User: The target is flavodoxin from Methanobacteriaceae.

Target sequence: MKTAIIYVSSHHGNTKKVLDVMAYSNDIDLLKISEAKKTDFSVYDAIGFASGIYFHKFHKGIEKLASEIDLTGKKVFTVYTCGINYINYARGIQKTIRSQDCEFIGGFSCRGYDTYGFFEKIGGIAKNHPNEKDFRKAREFIKNNLR

Starting minibinder sequence: PTEKEAREEMAKEAKMMEAILFDIVNAIGRILKNYGGYLSEEAKKELNSQMRIKLAIIKALDNLVEELE

Structure prediction before any mutation:
Amino acid sequence: MKTAIIYVSSHHGNTKKVLDVMAYSNDIDLLKISEAKKTDFSVYDAIGFASGIYFHKFHKGIEKLASEIDLTGKKVFTVYTCGINYINYARGIQKTIRSQDCEFIGGFSCRGYDTYGFFEKIGGIAKNHPNEKDFRKAREFIKNNLR
Amino acid sequence: PTEKEAREEMAKEAKMMEAILFDIVNAIGRILKNYGGYLSEEAKKELNSQMRIKLAIIKALDNLVEELE
């Protein structure tokens, strides 16, 4: 199953670390926003949208691409990392995905080391994340949904 | 509930509390940044103290979540 994951990863690279694990030994292309804008998605069976979460929100550039790319007939999923993994921060982008004629196959999330804003003053939160338990769950997500 | 279910619920509540406290910290920060010039030095000192207290609670809750998960 040929897969593209369109992503933004900043801060400590938490999201990219998870995506590298997902892509290892799999038919998955990792595309930044600028690369995705130049990509013919007709060759992909599945499309993932991935970002870190800041101010409780998925990256707006990724949400915009989810509304602009023709997802018809594709399997679609979301990936995010966050400091406090308390609610579904991808609810908005998942609503956009479900409004299209595609198959939403699920979302993956885990914690990531977060020193954004005031968290820096306490040495960050989720310092040991993403960890090997997170990576195992990421591999299982890919195996169960894309293999 | 099972022990596993109880631990999951406690972790969920701790995460919710972390998120609420962090929103309060950010709100205090905005007051100090945008309206600090209208505040007495004593009021500013008190608001900074409240931020520090809430950040310490967030750290304690984060440690609890890590132990539960």

Model: All structures and effects on binding here are a model's predictions, plausible perhaps, but not measured.

User: If the binder carries K15T, does its binding get stronger?

Model: Yes, it is predicted to get much stronger, and this candidate becomes the template for further mutations. In helix 1, threonine rests against target Y86, as lysine does. Elsewhere, binder F22 gains contact with target I84, and hydrogen bonds rearrange near the binder's tail. Shedding a long, charged side chain may help, though the contacts alone don't explain so large a gain.

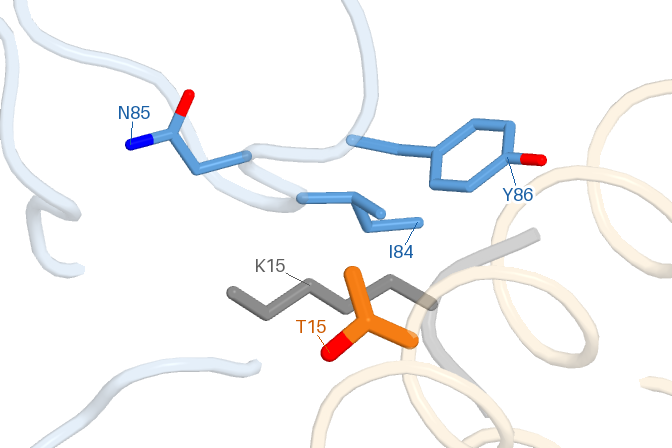
K15T beside target I84, N85 and Y86, with the old side chain gray, the new one orange and target residues blue. Each close-up shows one of several predicted models, with close polar atoms joined by dashes; the discussion ignores those that don't recur across predictions.

User: Suppose E18Q/E69H is introduced. What happens to binding?

Model: Little change is predicted, so the template stays. Binder Q18 keeps glutamate's contact with target I84. H69 loses the tail's hydrogen bond to target H129, but binder E66 switches to that partner from the backbone of target K127, perhaps compensating.

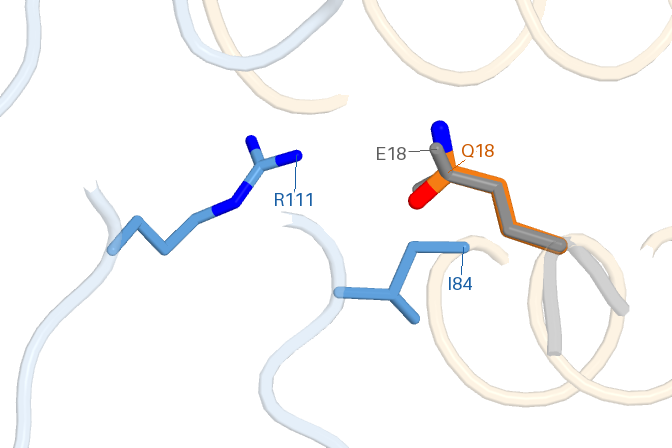
E18Q with target I84 and R111.

User: Does V65F/E66K leave binding intact?

Model: No, it impairs predicted binding and is dropped. In helix 2, F65 leans on target R111, which valine only grazes. K66, however, loses glutamate's hydrogen bonds to target N128 and the K127 backbone. That loss may outweigh the added contact, but neither mutation is tested alone.

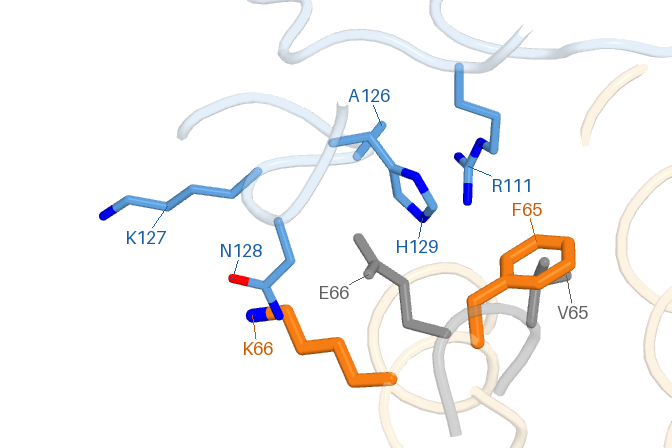
V65F/E66K with target R111, K127, N128 and H129.

User: With D62F/E69H, does binding get stronger?

Model: No, it is expected to weaken instead, and the template stands. Binder D62, in helix 2, forms a salt bridge with target R111 and a hydrogen bond to the A126 backbone. Phenylalanine touches both residues but makes neither bond, while H69 loses its bond to target H129. Since E69H also appears in an earlier neutral candidate, D62F is the likelier cause.

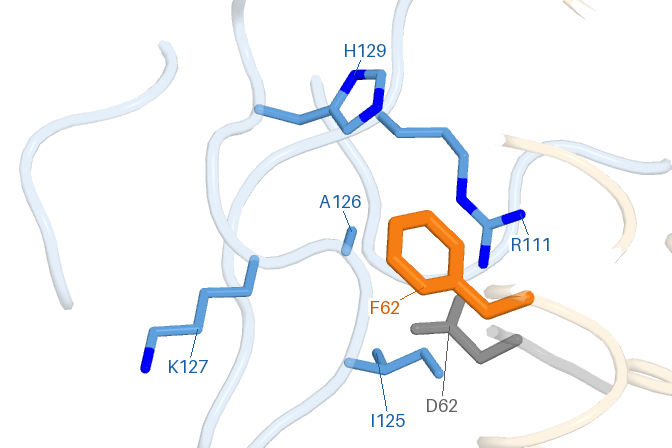
D62F with target R111, I125, A126 and H129.

User: Suppose E18M goes in. What happens?

Model: Predicted binding improves, and E18M joins K15T in the template. Both glutamate and methionine lie against target I84 from helix 1. A flexible, nonpolar side chain presumably suits that hydrophobic neighbor better than a charged one.

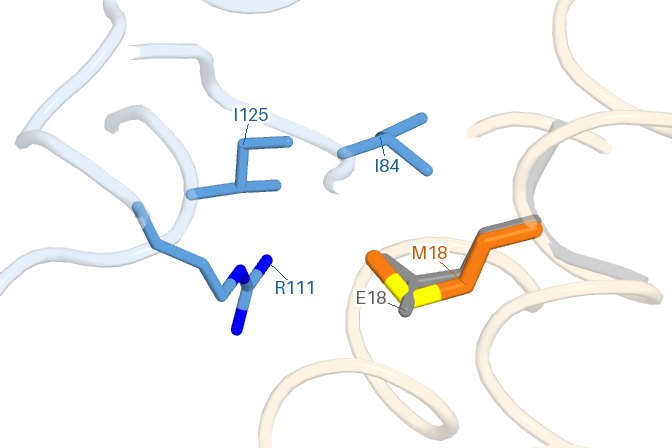
E18M with target I84, R111 and I125.

User: Does D62M leave binding intact?

Model: No, modelled binding is severely impaired, and the candidate is set aside. The binder can no longer be placed reliably, so its new contacts are unknown. Methionine lacks the carboxylate that links D62 to target R111 and A126, a plausible cause.

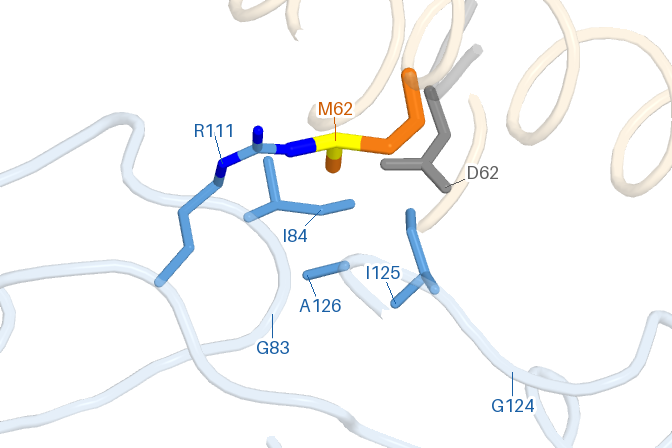
D62M with target R111, I125 and A126.

User: If the binder carries I58N/K59I, does it bind more tightly?

Model: No, it is predicted to bind far more weakly, so neither is kept. In helix 2, I58 brushes target F119, I122 and I125, whereas N58 sets a polar amide against the F119 ring. I59 still meets target I122 but loses lysine's hydrogen bond to the G124 backbone. Both could be costly.

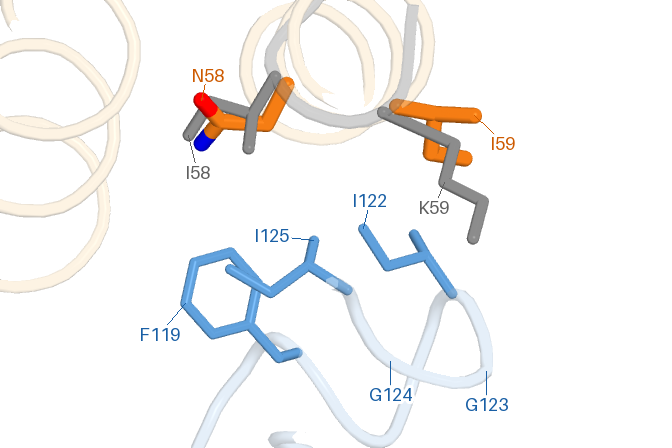
I58N/K59I with target F119, I122, G124 and I125.

User: Suppose K59I is introduced alone. What happens then?

Model: Computed binding weakens, though less, and the template is unchanged. Again the contact with target I122 survives and the bond to G124 disappears, as isoleucine's side chain cannot donate a hydrogen bond. The milder loss suggests that I58N adds its own penalty in the pair.

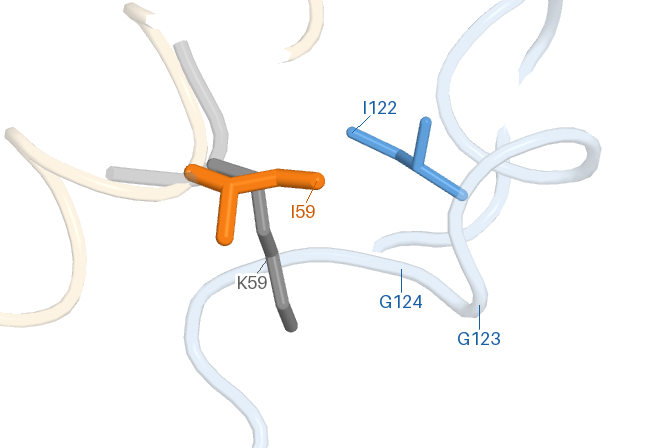
K59I with target I122, G123 and G124.

User: Does F22A/R52D leave binding intact?

Model: Yes, and it is predicted to improve it, so both enter the template. In helix 2, R52 has no stable partner, whereas D52 forms a salt bridge with target K121. In helix 1, A22 gives up phenylalanine's contacts with target I84 and F118 but keeps F119, against which binder I58 now also settles. The charge pairing is an appealing explanation, but the two mutations' contributions cannot be separated.

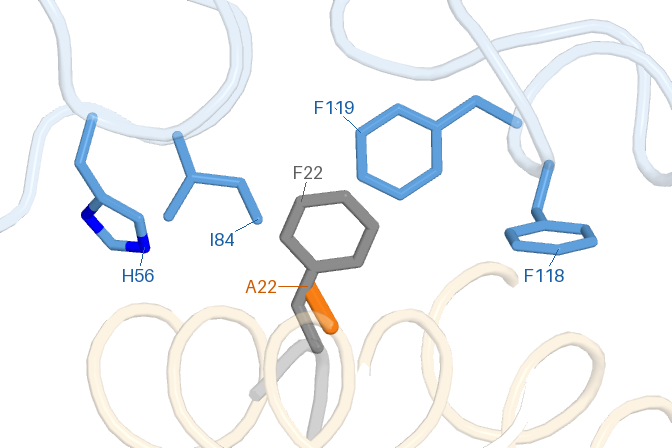
F22A with target I84, F118 and F119.

User: If the binder carries I58R, does binding strengthen?

Model: No, it is expected to weaken sharply, so I58 stays. Isoleucine nestles against target F119 and I122, while with arginine no dependable arrangement of the complex emerges. As with asparagine, this hydrophobic patch seems to disfavor a polar side chain.

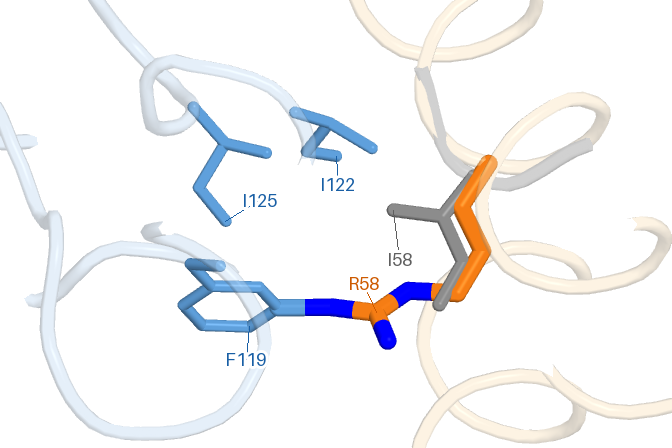
I58R with target F119, I122 and I125.

User: Suppose M18L/L55Y is introduced. How does binding respond?

Model: It weakens greatly in the prediction, and both are discarded. In the current template, M18 reaches target I84 and I125, but L18 reaches only I84. Y55, in helix 2, keeps leucine's target partners F118, K121 and I122, yet the surroundings shift: binder A22, N26 and I58 meet target F118, binder M51 leaves it, and binder D23 loses its hydrogen bond to target H56. Tyrosine's bulk may disturb the fit, though M18L could share the blame.

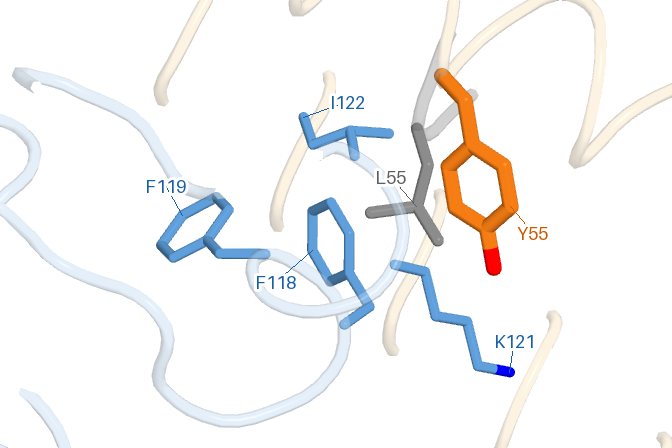
L55Y with target F118, K121 and I122.

User: Does D62S leave binding intact?

Model: No, it impairs modelled binding, so D62 remains. Serine keeps the contact with target I125 and the bond to the A126 backbone, but offers R111 a hydrogen bond in place of a salt bridge. Binder M18 also slips off target I125. Together with the phenylalanine and methionine candidates, this suggests that the negative charge matters.

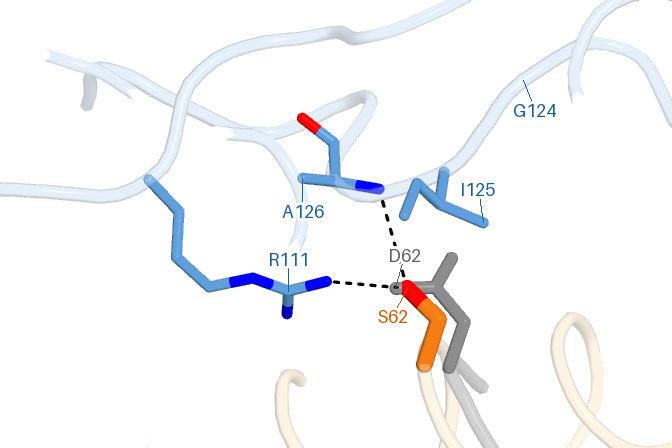
D62S with target R111, I125 and A126.

User: With D52Q/D62S, does binding get stronger?

Model: No, it is predicted to get much weaker, and the template holds. Beyond the lost salt bridge to target R111, Q52 abandons the one to target K121, and new contacts from binder E66 do not make up for it. The drop exceeds that of D62S alone, which supports a contribution from D52.

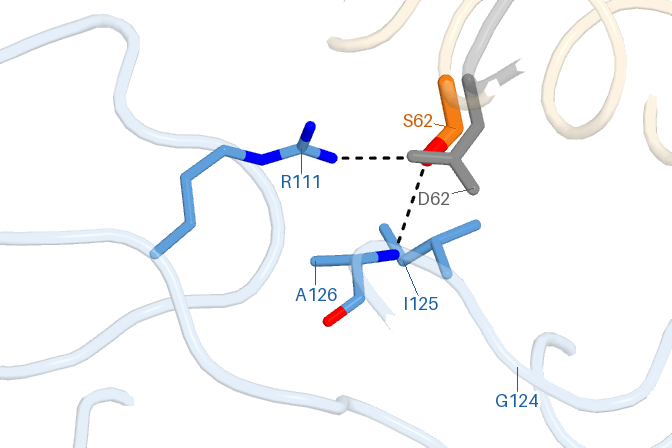
D62S with target R111, G124, I125 and A126.

User: Suppose M16R/A43T goes in. What happens to binding?

Model: Hardly any change is expected, and neither is adopted. In helix 1, R16 lies against target Y86 as methionine does, perhaps through its long aliphatic stem. Binder position 43, in helix 2, makes no lasting target contact with either side chain.

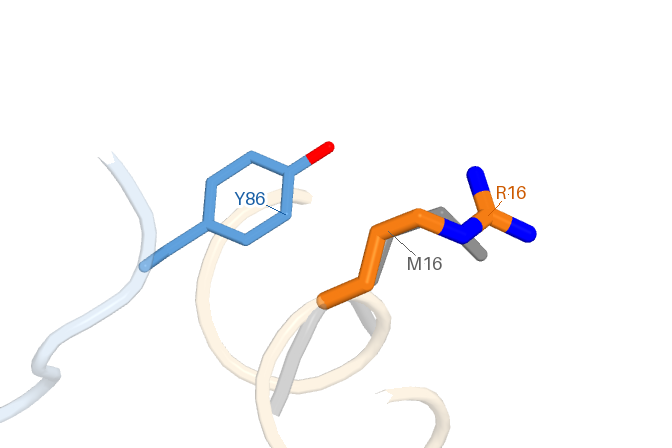
M16R with target Y86.

User: Does T15Y leave binding intact?

Model: Yes, predicted binding is essentially untouched, and the template keeps T15. Tyrosine extends beyond target Y86 to I84, N85 and R111, without evident benefit. Since such different side chains fare alike, the gain from K15T may come mostly from removing lysine.

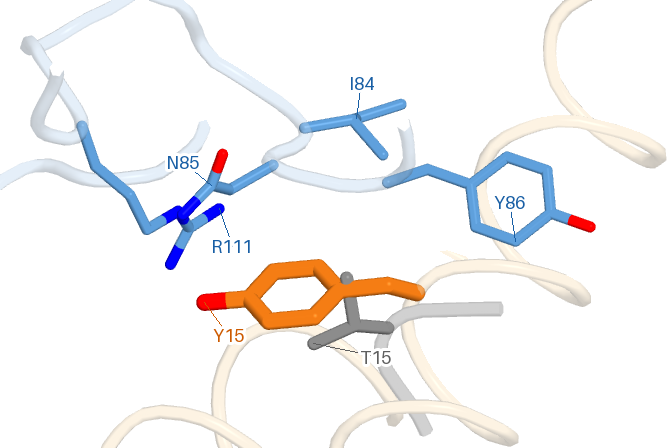
T15Y with target I84, N85, Y86 and R111.

User: If the binder carries K59Q/E66F, does it bind more strongly?

Model: No, computed binding stays about the same, so the pair is not kept. Q59 still touches target I122 and bonds to its backbone instead of G124's, which may be why it is tolerated where isoleucine is not. F66 loses glutamate's hydrogen bonds but stays against target N128. Those bonds thus look dispensable, and the V65F/E66K penalty may instead reflect lysine's charge, its looser contact or F65.

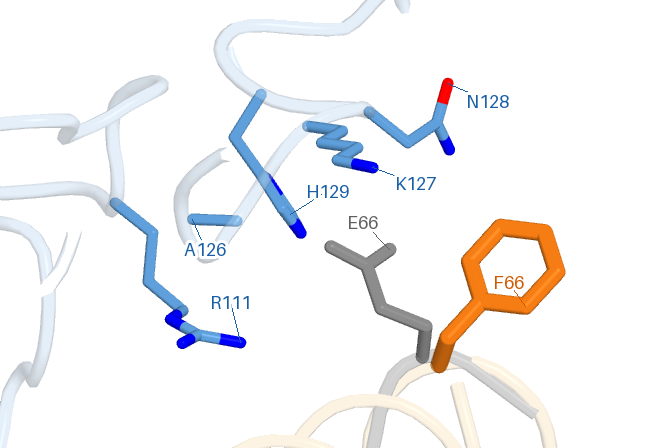
E66F with target K127, N128 and H129.

User: Suppose E69Q is introduced. What happens?

Model: Binding is predicted to change very little, and E69 stays. Q69 only skims target H129 and K133, and binder E66 takes over the hydrogen bond to H129, as it does in the E69H candidates.

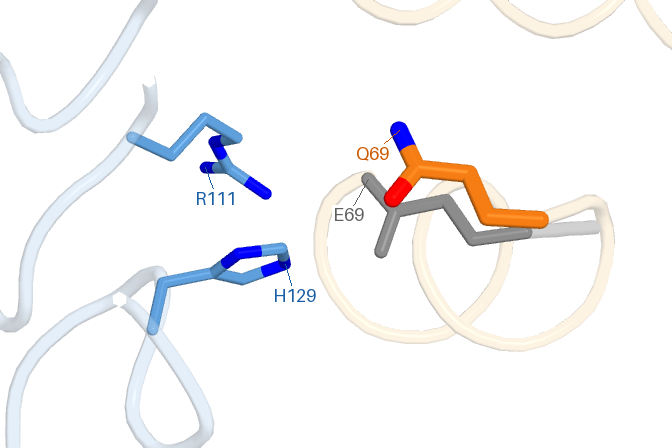
E69Q with target R111 and H129.

User: Which candidate ranks highest overall, and what does this target want from a binder?

Model: The best carries K15T/E18M/F22A/R52D and is predicted to bind far better than the start.

Its sequence: PTEKEAREEMAKEATMMMAILADIVNAIGRILKNYGGYLSEEAKKELNSQMDIKLAIIKALDNLVEELE

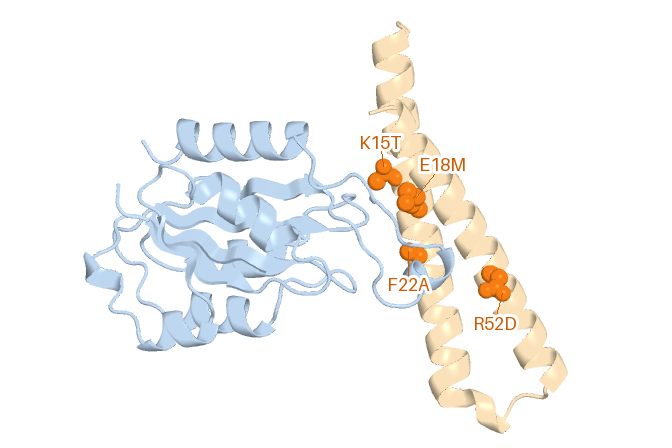
The whole final complex, with the target pale blue, the binder pale orange and side chains that differ from the start as orange spheres.

The predictions favor a hydrophobic center supported by acidic side chains. In helix 2, binder M51, L55 and I58 cover the target patch formed by F118, F119 and I122. Binder D62 pairs with target R111, the best-supported requirement, and D52 pairs with target K121. Binder position 59 appears to need a side chain that can hydrogen-bond to the target backbone, such as lysine or glutamine.

In helix 1, they favor methionine at 18 against target I84 and I125, and an uncharged threonine or tyrosine at 15 beside target Y86. Alanine suffices at 22, at least alongside D52. Binder positions 16, 43 and 69 tolerate the changes tried, and 66 accepts phenylalanine alongside K59Q.

They disfavor removing the charge at binder position 62, polar residues at 58, isoleucine at 59, lysine at 15, and the pairs M18L/L55Y and V65F/E66K. A larger side chain that touches more of this target does not by itself improve predicted binding.